# Mutating a minibinder against acyl carrier protein

The target was an acyl carrier protein from the FCB group of bacteria.

Target sequence: MTEPSQDRVRTGIRDAFRRIAPEVDLESIDPSANLREEADLDSVDALNLIVLLDENLGVEIPESDYDQITTLADMRRYLTARIPGG

Starting binder sequence: DDEDDDERRRRLRRKIRELAERLGSDDLARRLARVLDVWFGSDDEDDEEEAEEVLEILREEREEARRQ

Co-folded model of the target and the binder:
């Protein structure tokens, strides 16, 4: 049963963006495009996003994996595969 | 404009401090360096300038934390 995990991931990402960049409309972002460029994030915002995802979803993202979450689609896939339980 | 740059730098410093309180200074420094390398390691001159500014602020905040 992983359908609730997908909903939790989307909600967790949305909530994090509301904290770091409330002006960003996630529905307007191309999910395959570079997220930093599309959302105009500075480097501190990008790290804060990663930290908030751990807080919101319980998924600690190791530094070695930071290159696997640079688009919204990759981020959703990464987090859905790693969210605890289901 | 010098005032816009000062506001941006103050915003960056504020955000860096918030993360340091949540993560600890050493953890913040390690993670932020990786973000700069992976997400901001392009040939774009604006990205390189932002990275230099962020690293300078981070160094200043770490030095200040040690003195306190």
């Amino acid at each position: 049963m992983t359908e609730p995990s997908q909903d939790r991931v989307r909600t967790g990402i949305r909530d994090a963006f509301r904290r770091i960049a409330p002006e960003v409309d996630l529905e307007s972002i191309d999910p395959s495009a570079n997220l930093r460029e599309e959302a105009d994030l500075d480097s501190v915002d990008a790290l804060n996003l990663i930290v908030l995802l751990d807080e919101n979803l319980g998924v600690e993202i190791p530094e070695s994996d930071y290159d696997q979450i640079t688009t919204l689609a990759d981020m959703r896939r990464y987090l859905t595969a790693r969210i605890p339980g289901g | 404009d010098d005032e816009d740059d000062d506001e941006r730098r103050r915003r960056l410093r504020r955000k860096i401090r918030e993360l340091a309180e949540r993560l600890g200074s050493d953890d913040l420094a390690r993670r932020l360096a990786r973000v700069l390398d992976v997400w901001f390691g392009s040939d774009d001159e604006d990205d390189e300038e932002e990275a230099e500014e962020v690293l300078e602020i981070l160094r200043e905040e770490r030095e200040e934390a040690r003195r306190q």

All structures and binding outcomes described here were computed rather than measured.

## Round 1: Leu32Met and Val38Thr

With Leu32Met and Val38Thr in its second helix, the binder was predicted to bind more tightly than the starting design. The flexible methionine kept leucine's contacts with target Ser43 and Leu47 and also reached Val44. Threonine stayed against target Asp67 and added Tyr66. Either gain may have helped, and the double mutant became the running best.

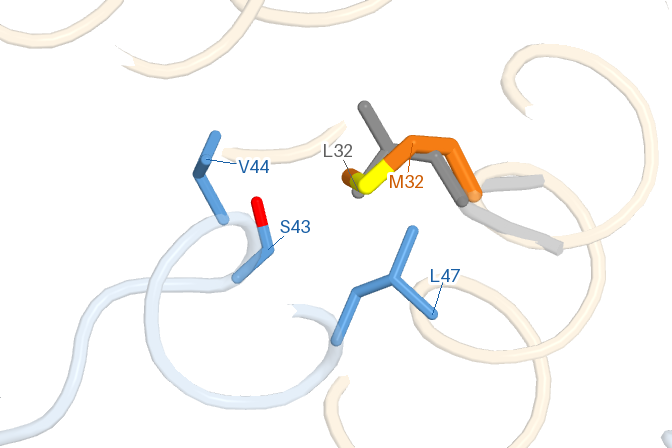
Leu32Met beside target Ser43, Val44 and Leu47, with the old side chain gray, the new one orange and target residues blue. Only one of the repeated predictions is pictured each time, with dashes for its possible hydrogen bonds; only those that persist from model to model count as bonds in the text.

## Round 2: Arg30Trp and Phe40Ile

Arg30Trp and Phe40Ile, both in the second helix, weakened predicted binding and were discarded. Arg30 had formed a salt bridge with target Glu63, whereas tryptophan found no lasting partner. Isoleucine retained phenylalanine's contacts with target Arg36 and Ser43 but fell short of Asp42. The costs of these losses could not be separated.

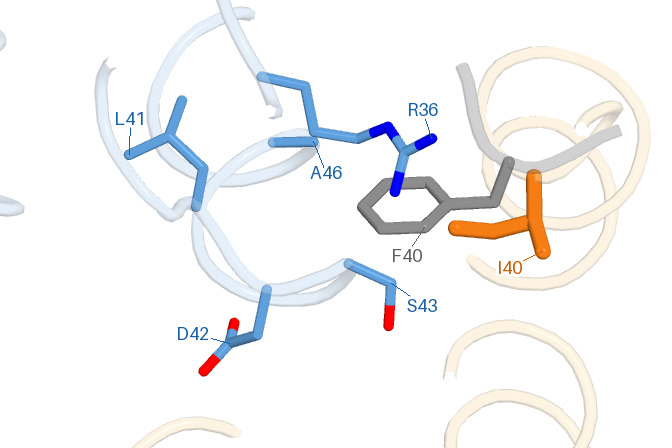
Phe40Ile near target Arg36, Asp42 and Ser43.

## Round 3: Trp39Phe

Trp39Phe, in the second helix, was disfavored by the calculation and dropped. Tryptophan had nestled among target Arg36, Ala46, Ile69, Thr70 and Met75 while hydrogen bonding to the backbone of Tyr66. Phenylalanine preserved only the Thr70 contact and a main-chain hydrogen bond to Arg36. Aromatic character alone was apparently insufficient without the indole's size and NH donor.

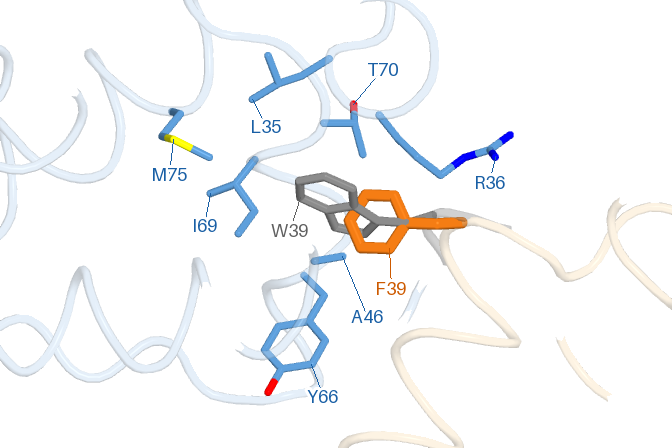
Trp39Phe among target Arg36, Tyr66, Ile69, Thr70 and Met75.

## Round 4: Glu50Met

Glu50Met, in the third helix, left predicted affinity essentially unchanged, so the running best stood. Glutamate had hydrogen bonded to target Ser43, including its backbone, but lay near the negatively charged Asp42. Methionine simply rested against Ser43. Relief from repulsion may have offset the lost hydrogen bonds.

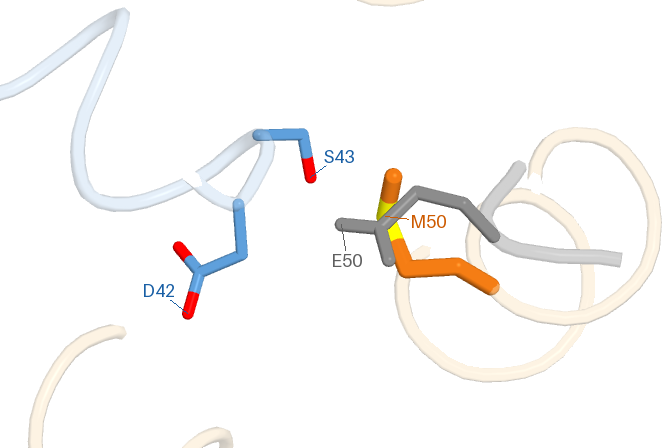
Glu50Met beside target Asp42 and Ser43.

## Round 5: Arg30His and Trp39Gln

Combining Arg30His with Trp39Gln decreased predicted affinity, and neither was kept. Histidine gave up the salt bridge to target Glu63 without finding a stable substitute. Glutamine touched only target Asp67, leaving tryptophan's site around Ala46, Ile69 and Met75. A smaller, polar side chain probably suited that largely nonpolar site poorly, although both mutations could have contributed.

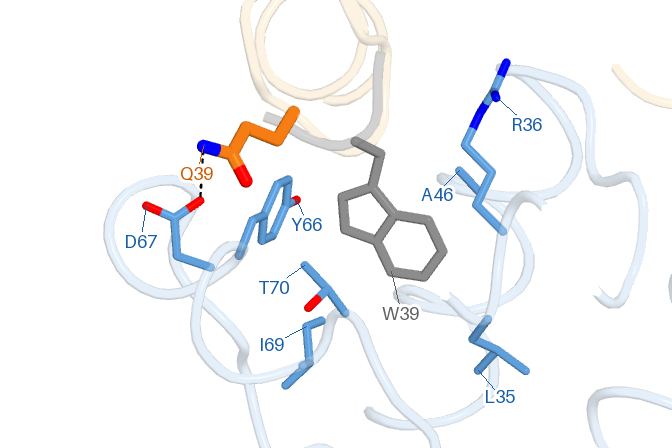
Trp39Gln with target Arg36, Ala46, Asp67 and Ile69.

## Round 6: Arg30Ile and Val35Thr

The variant carrying Arg30Ile and Val35Thr underperformed in silico and was set aside. Isoleucine could not replace the salt bridge to target Glu63. Val35, midway along the second helix, had fitted against target Ser43, Leu47 and Tyr66, which threonine only grazed. Exchanging a methyl for a hydroxyl plausibly loosened this packing, though its share of the result was uncertain.

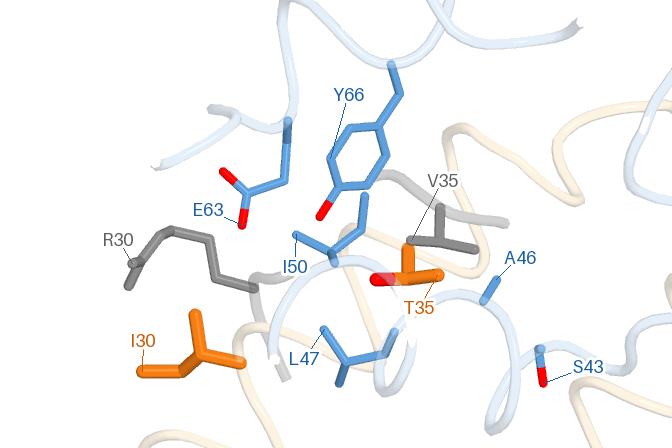
Val35Thr and Arg30Ile with target Ser43, Leu47, Glu63 and Tyr66.

## Round 7: Lys15Tyr and Leu36Tyr

Lys15Tyr in the first helix and Leu36Tyr in the second made predicted binding much weaker, and both were rejected. Lysine had formed salt bridges with target Asp42 and Asp45, while tyrosine kept only the neighboring Val44 contact. Binder Tyr36 gained a hydrogen bond to target Ser43, which leucine had scarcely reached. The lost charge pairing may have outweighed that gain, or the larger residue at position 36 may have carried its own cost.

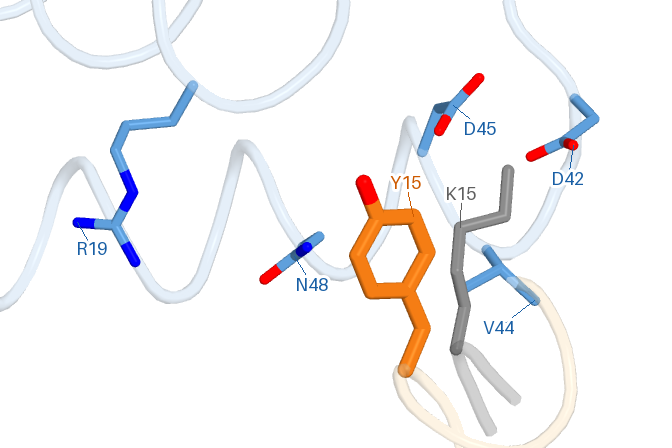
Lys15Tyr near target Asp42, Val44 and Asp45.

## Round 8: Lys15Phe and Arg34Gln

Lys15Phe together with the second-helix mutation Arg34Gln was strongly disfavored by the calculation, leaving the running best in place. Phenylalanine lay against target Val44 and Asn48 but offered no charge to Asp42 and Asp45. Glutamine remained beside target Glu63 and Tyr66 without arginine's hydrogen bond to the Glu63 backbone. As in the previous round, the missing lysine salt bridges were a likely contributor.

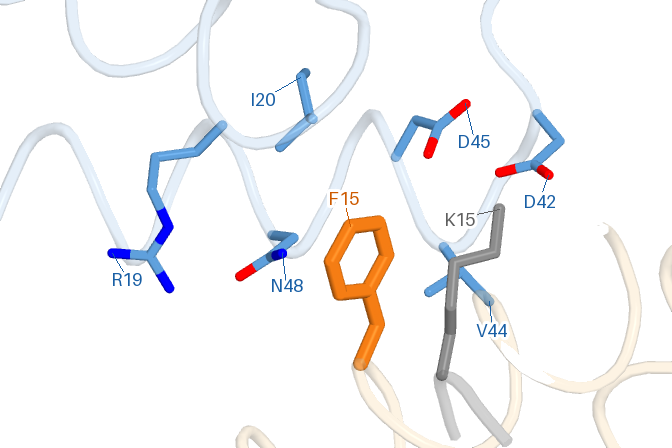
Lys15Phe with target Asp42, Val44, Asp45 and Asn48.

## Round 9: Val35Thr and Val54Asn

When Val35Thr was paired with Val54Asn in the third helix, predicted affinity decreased sharply, and the pair was dropped. Threonine again made only glancing contact with target Ser43, Leu47 and Tyr66. Where Val54 had merely brushed target Ser43, asparagine hydrogen bonded to it and touched Val44, but binder Met32 lost contact with both. The new polar interaction seemingly failed to compensate for poorer packing nearby.

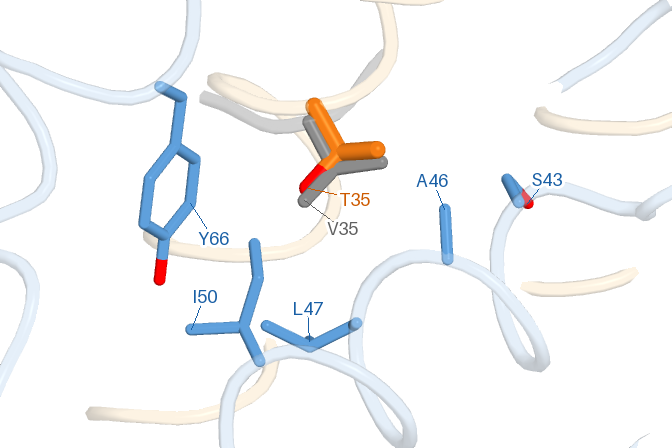
Val35Thr facing target Ser43, Ala46, Leu47 and Tyr66.

## Round 10: Lys15Glu

With Lys15Glu alone, the binder was predicted to bind more weakly, so lysine stayed. Glutamate maintained the contact with target Val44 but lost the salt bridges to Asp42 and Asp45. Binder Leu12 also parted from target Asp42, and binder Arg22 lost its hydrogen bond to target Asn48. Both aromatic replacements had shown the same losses, suggesting that lysine's positive charge helped seat the first helix.

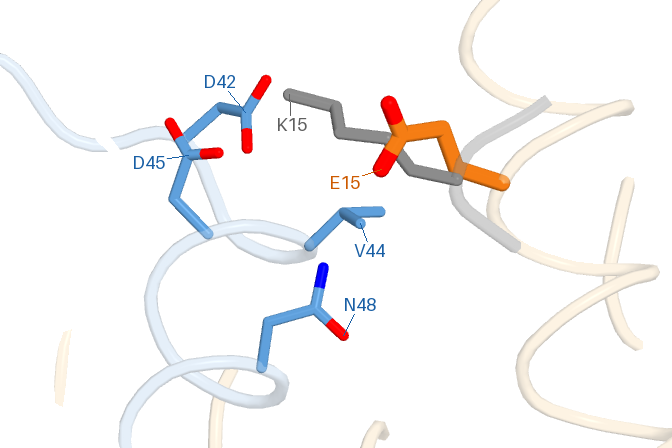
Lys15Glu beside target Asp42, Val44 and Asp45.

## Round 11: Thr38Tyr and Trp39Met

The adjacent mutations Thr38Tyr and Trp39Met underperformed in silico and were not retained. Tyrosine still touched target Tyr66 but traded Asp67 for Glu63. Methionine reached only target Tyr66, giving up tryptophan's hydrogen bonds and broad packing. That loss offered the simplest explanation, although the effect of binder Tyr38 was not isolated.

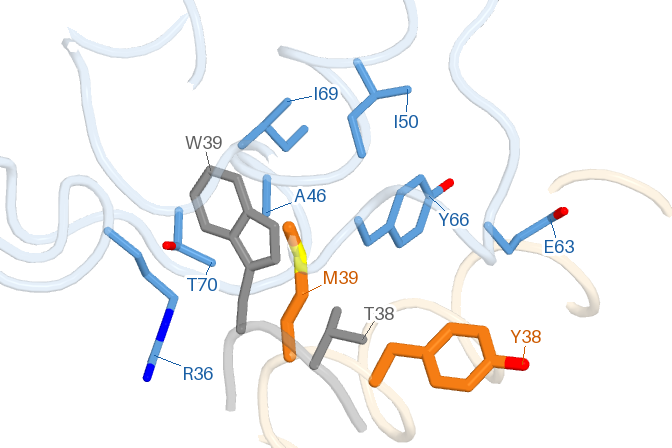
Trp39Met and Thr38Tyr near target Arg36, Glu63, Tyr66 and Ile69.

## Round 12: Trp39Val

Trp39Val weakened predicted binding, and tryptophan was kept. The short, branched valine touched only target Arg36, losing Ala46, Ile69, Thr70 and Met75 along with the hydrogen bonds. Taken with the phenylalanine, glutamine and methionine variants, this suggested that the site rewarded tryptophan's combination of reach and hydrogen bonding.

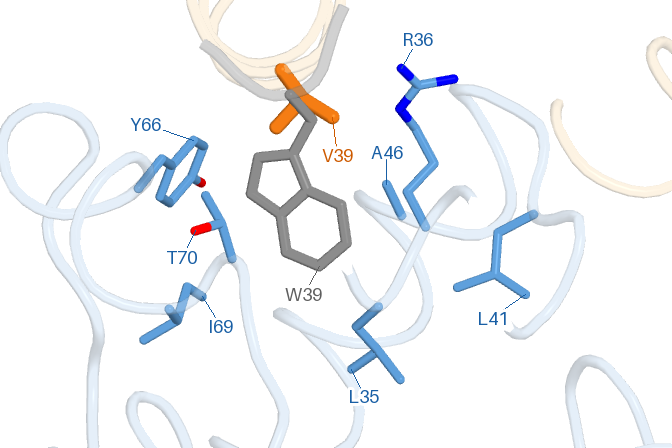
Trp39Val among target Arg36, Ala46, Ile69 and Thr70.

## Round 13: Leu28Arg and Arg34Val

Leu28Arg and Arg34Val, both in the second helix, lowered predicted affinity and were discarded. Position 28 only skimmed target Leu47 before and after. Valine stayed against target Glu63 and Tyr66 but lacked the hydrogen bond to the Glu63 backbone. Elsewhere, binder Val35 and Glu50 lost packing against target Ser43, and binder Arg22 lost its bond to Asn48. The cost may therefore have been indirect and could not be assigned to either mutation.

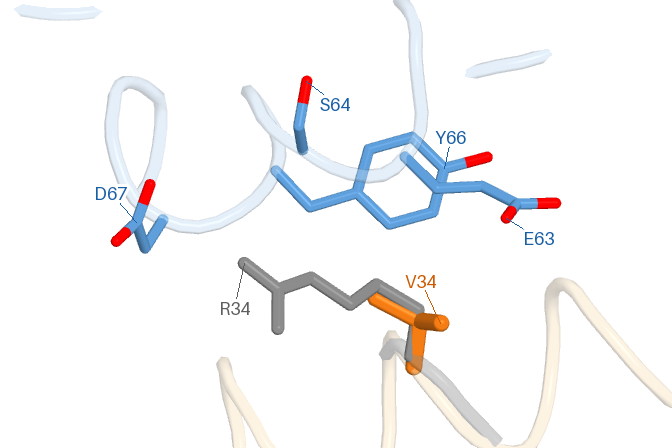
Arg34Val beside target Glu63 and Tyr66.

## Round 14: Leu19Pro

The Leu19Pro variant was predicted to bind far more weakly and was rejected. Leucine had extended from the first helix onto target Leu47 and Asn48, whereas proline hardly reached Asn48 and Val51. Binder Leu12 and Arg22 also lost their respective contacts with target Asp42 and Asn48. Because proline lacks the backbone NH used in helical hydrogen bonding, it probably disturbed the helix as well as removing packing.

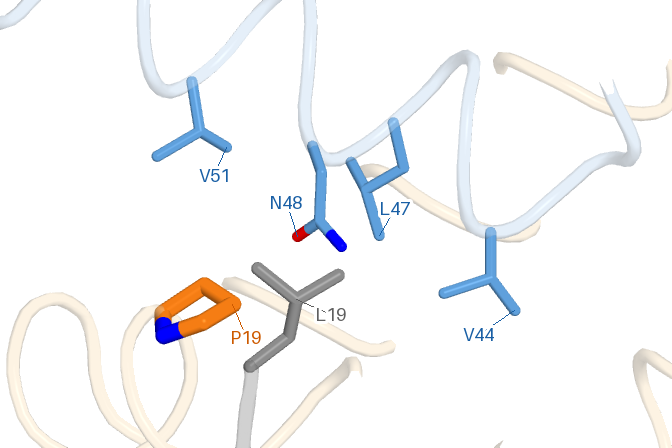
Leu19Pro near target Leu47, Asn48 and Val51.

## Round 15: Asp5Arg and Arg34Ala

Asp5Arg and Arg34Ala increased predicted affinity, and both entered the running best. Position 5, early in the first helix, had no persistent target contact as either residue. Alanine still touched target Glu63 and Tyr66 but gave up the hydrogen bond to the Glu63 backbone, so that bond appeared dispensable. The contacts did not explain the gain. Longer-range attraction between Arg5 and the acidic target was one possibility, but neither mutation was tested alone.

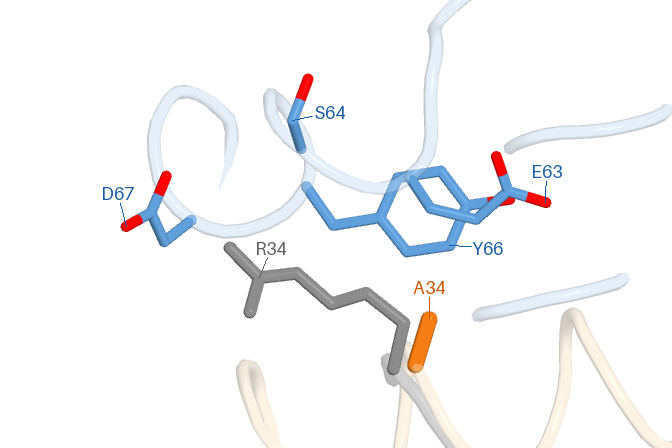
Arg34Ala with target Glu63, Ser64, Tyr66 and Asp67.

## Round 16: Glu50Trp

Glu50Trp made predicted binding much weaker than that of the new running best and was dropped. Tryptophan touched target Asp42 without charge repulsion and kept a hydrogen bond to Ser43, but lost glutamate's packing against that serine and the bond to its backbone. Since methionine had shed the hydrogen bonds at little net cost, the bulk of the rigid indole was a more plausible cause.

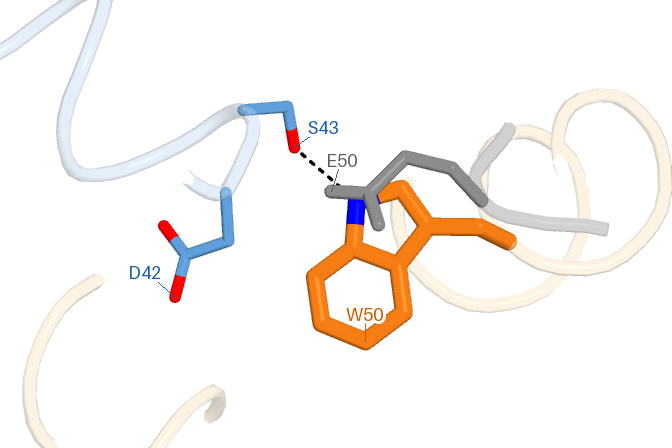
Glu50Trp next to target Asp42 and Ser43.

## Round 17: Ile16Leu

Ile16Leu, in the first helix, outperformed the running best in silico and was carried forward. Both isomers rested against target Val44, so the contacts gave no clear reason. Leucine's greater helix propensity, or a better fit from its different branching, may have been responsible.

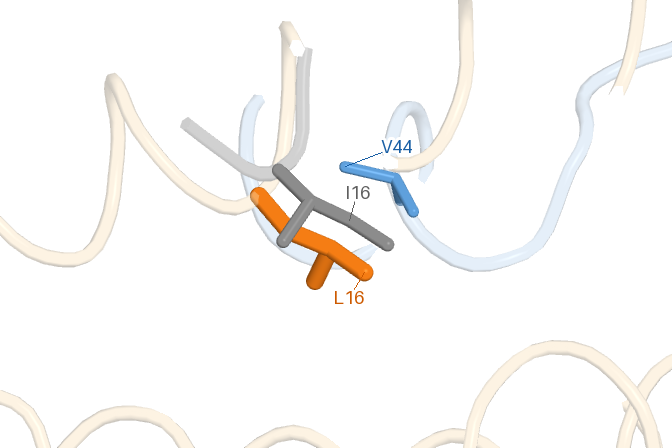
Ile16Leu beside target Val44.

## The final design

The best design overall combined Asp5Arg, Ile16Leu, Leu32Met, Arg34Ala and Val38Thr. It was predicted to bind much more tightly than the starting binder, and its interface was modelled with confidence.

Final binder sequence: DDEDRDERRRRLRRKLRELAERLGSDDLARRMAAVLDTWFGSDDEDDEEEAEEVLEILREEREEARRQ

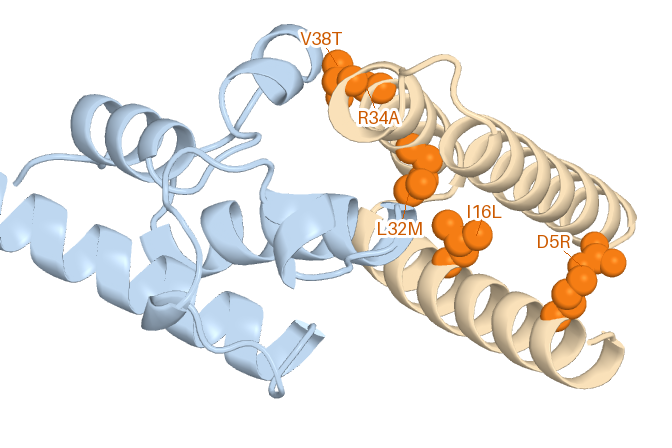
The final complex, with the target pale blue, the binder pale orange and side chains that differ from the start as orange spheres.

## What this target wants from a binder

The predictions favored nonpolar packing along target Ser43, Val44 and Leu47, supplied by binder Leu16, Leu19, Met32 and Val35. They also favored tryptophan at binder position 39, where it reached target Ala46, Ile69, Thr70 and Met75 and hydrogen bonded to the Tyr66 backbone. Small side chains, Ala34 and Thr38, sufficed beside target Tyr66, although each arrived with another mutation.

Around this core, the calculations favored complementary charge, most clearly binder Lys15 against target Asp42 and Asp45. Binder Arg30 against target Glu63 also appeared useful, but was only ever replaced in double mutants. The salt bridges from binder Arg22 to target Glu55 and from binder Asp47 to target Arg36 remained untested.

The predictions argued against removing the positive charge at binder position 15, shrinking Trp39, placing proline at position 19 or putting a bulky ring at position 50, where glutamate and methionine were both tolerated. With less certainty, they also favored keeping position 35 nonpolar.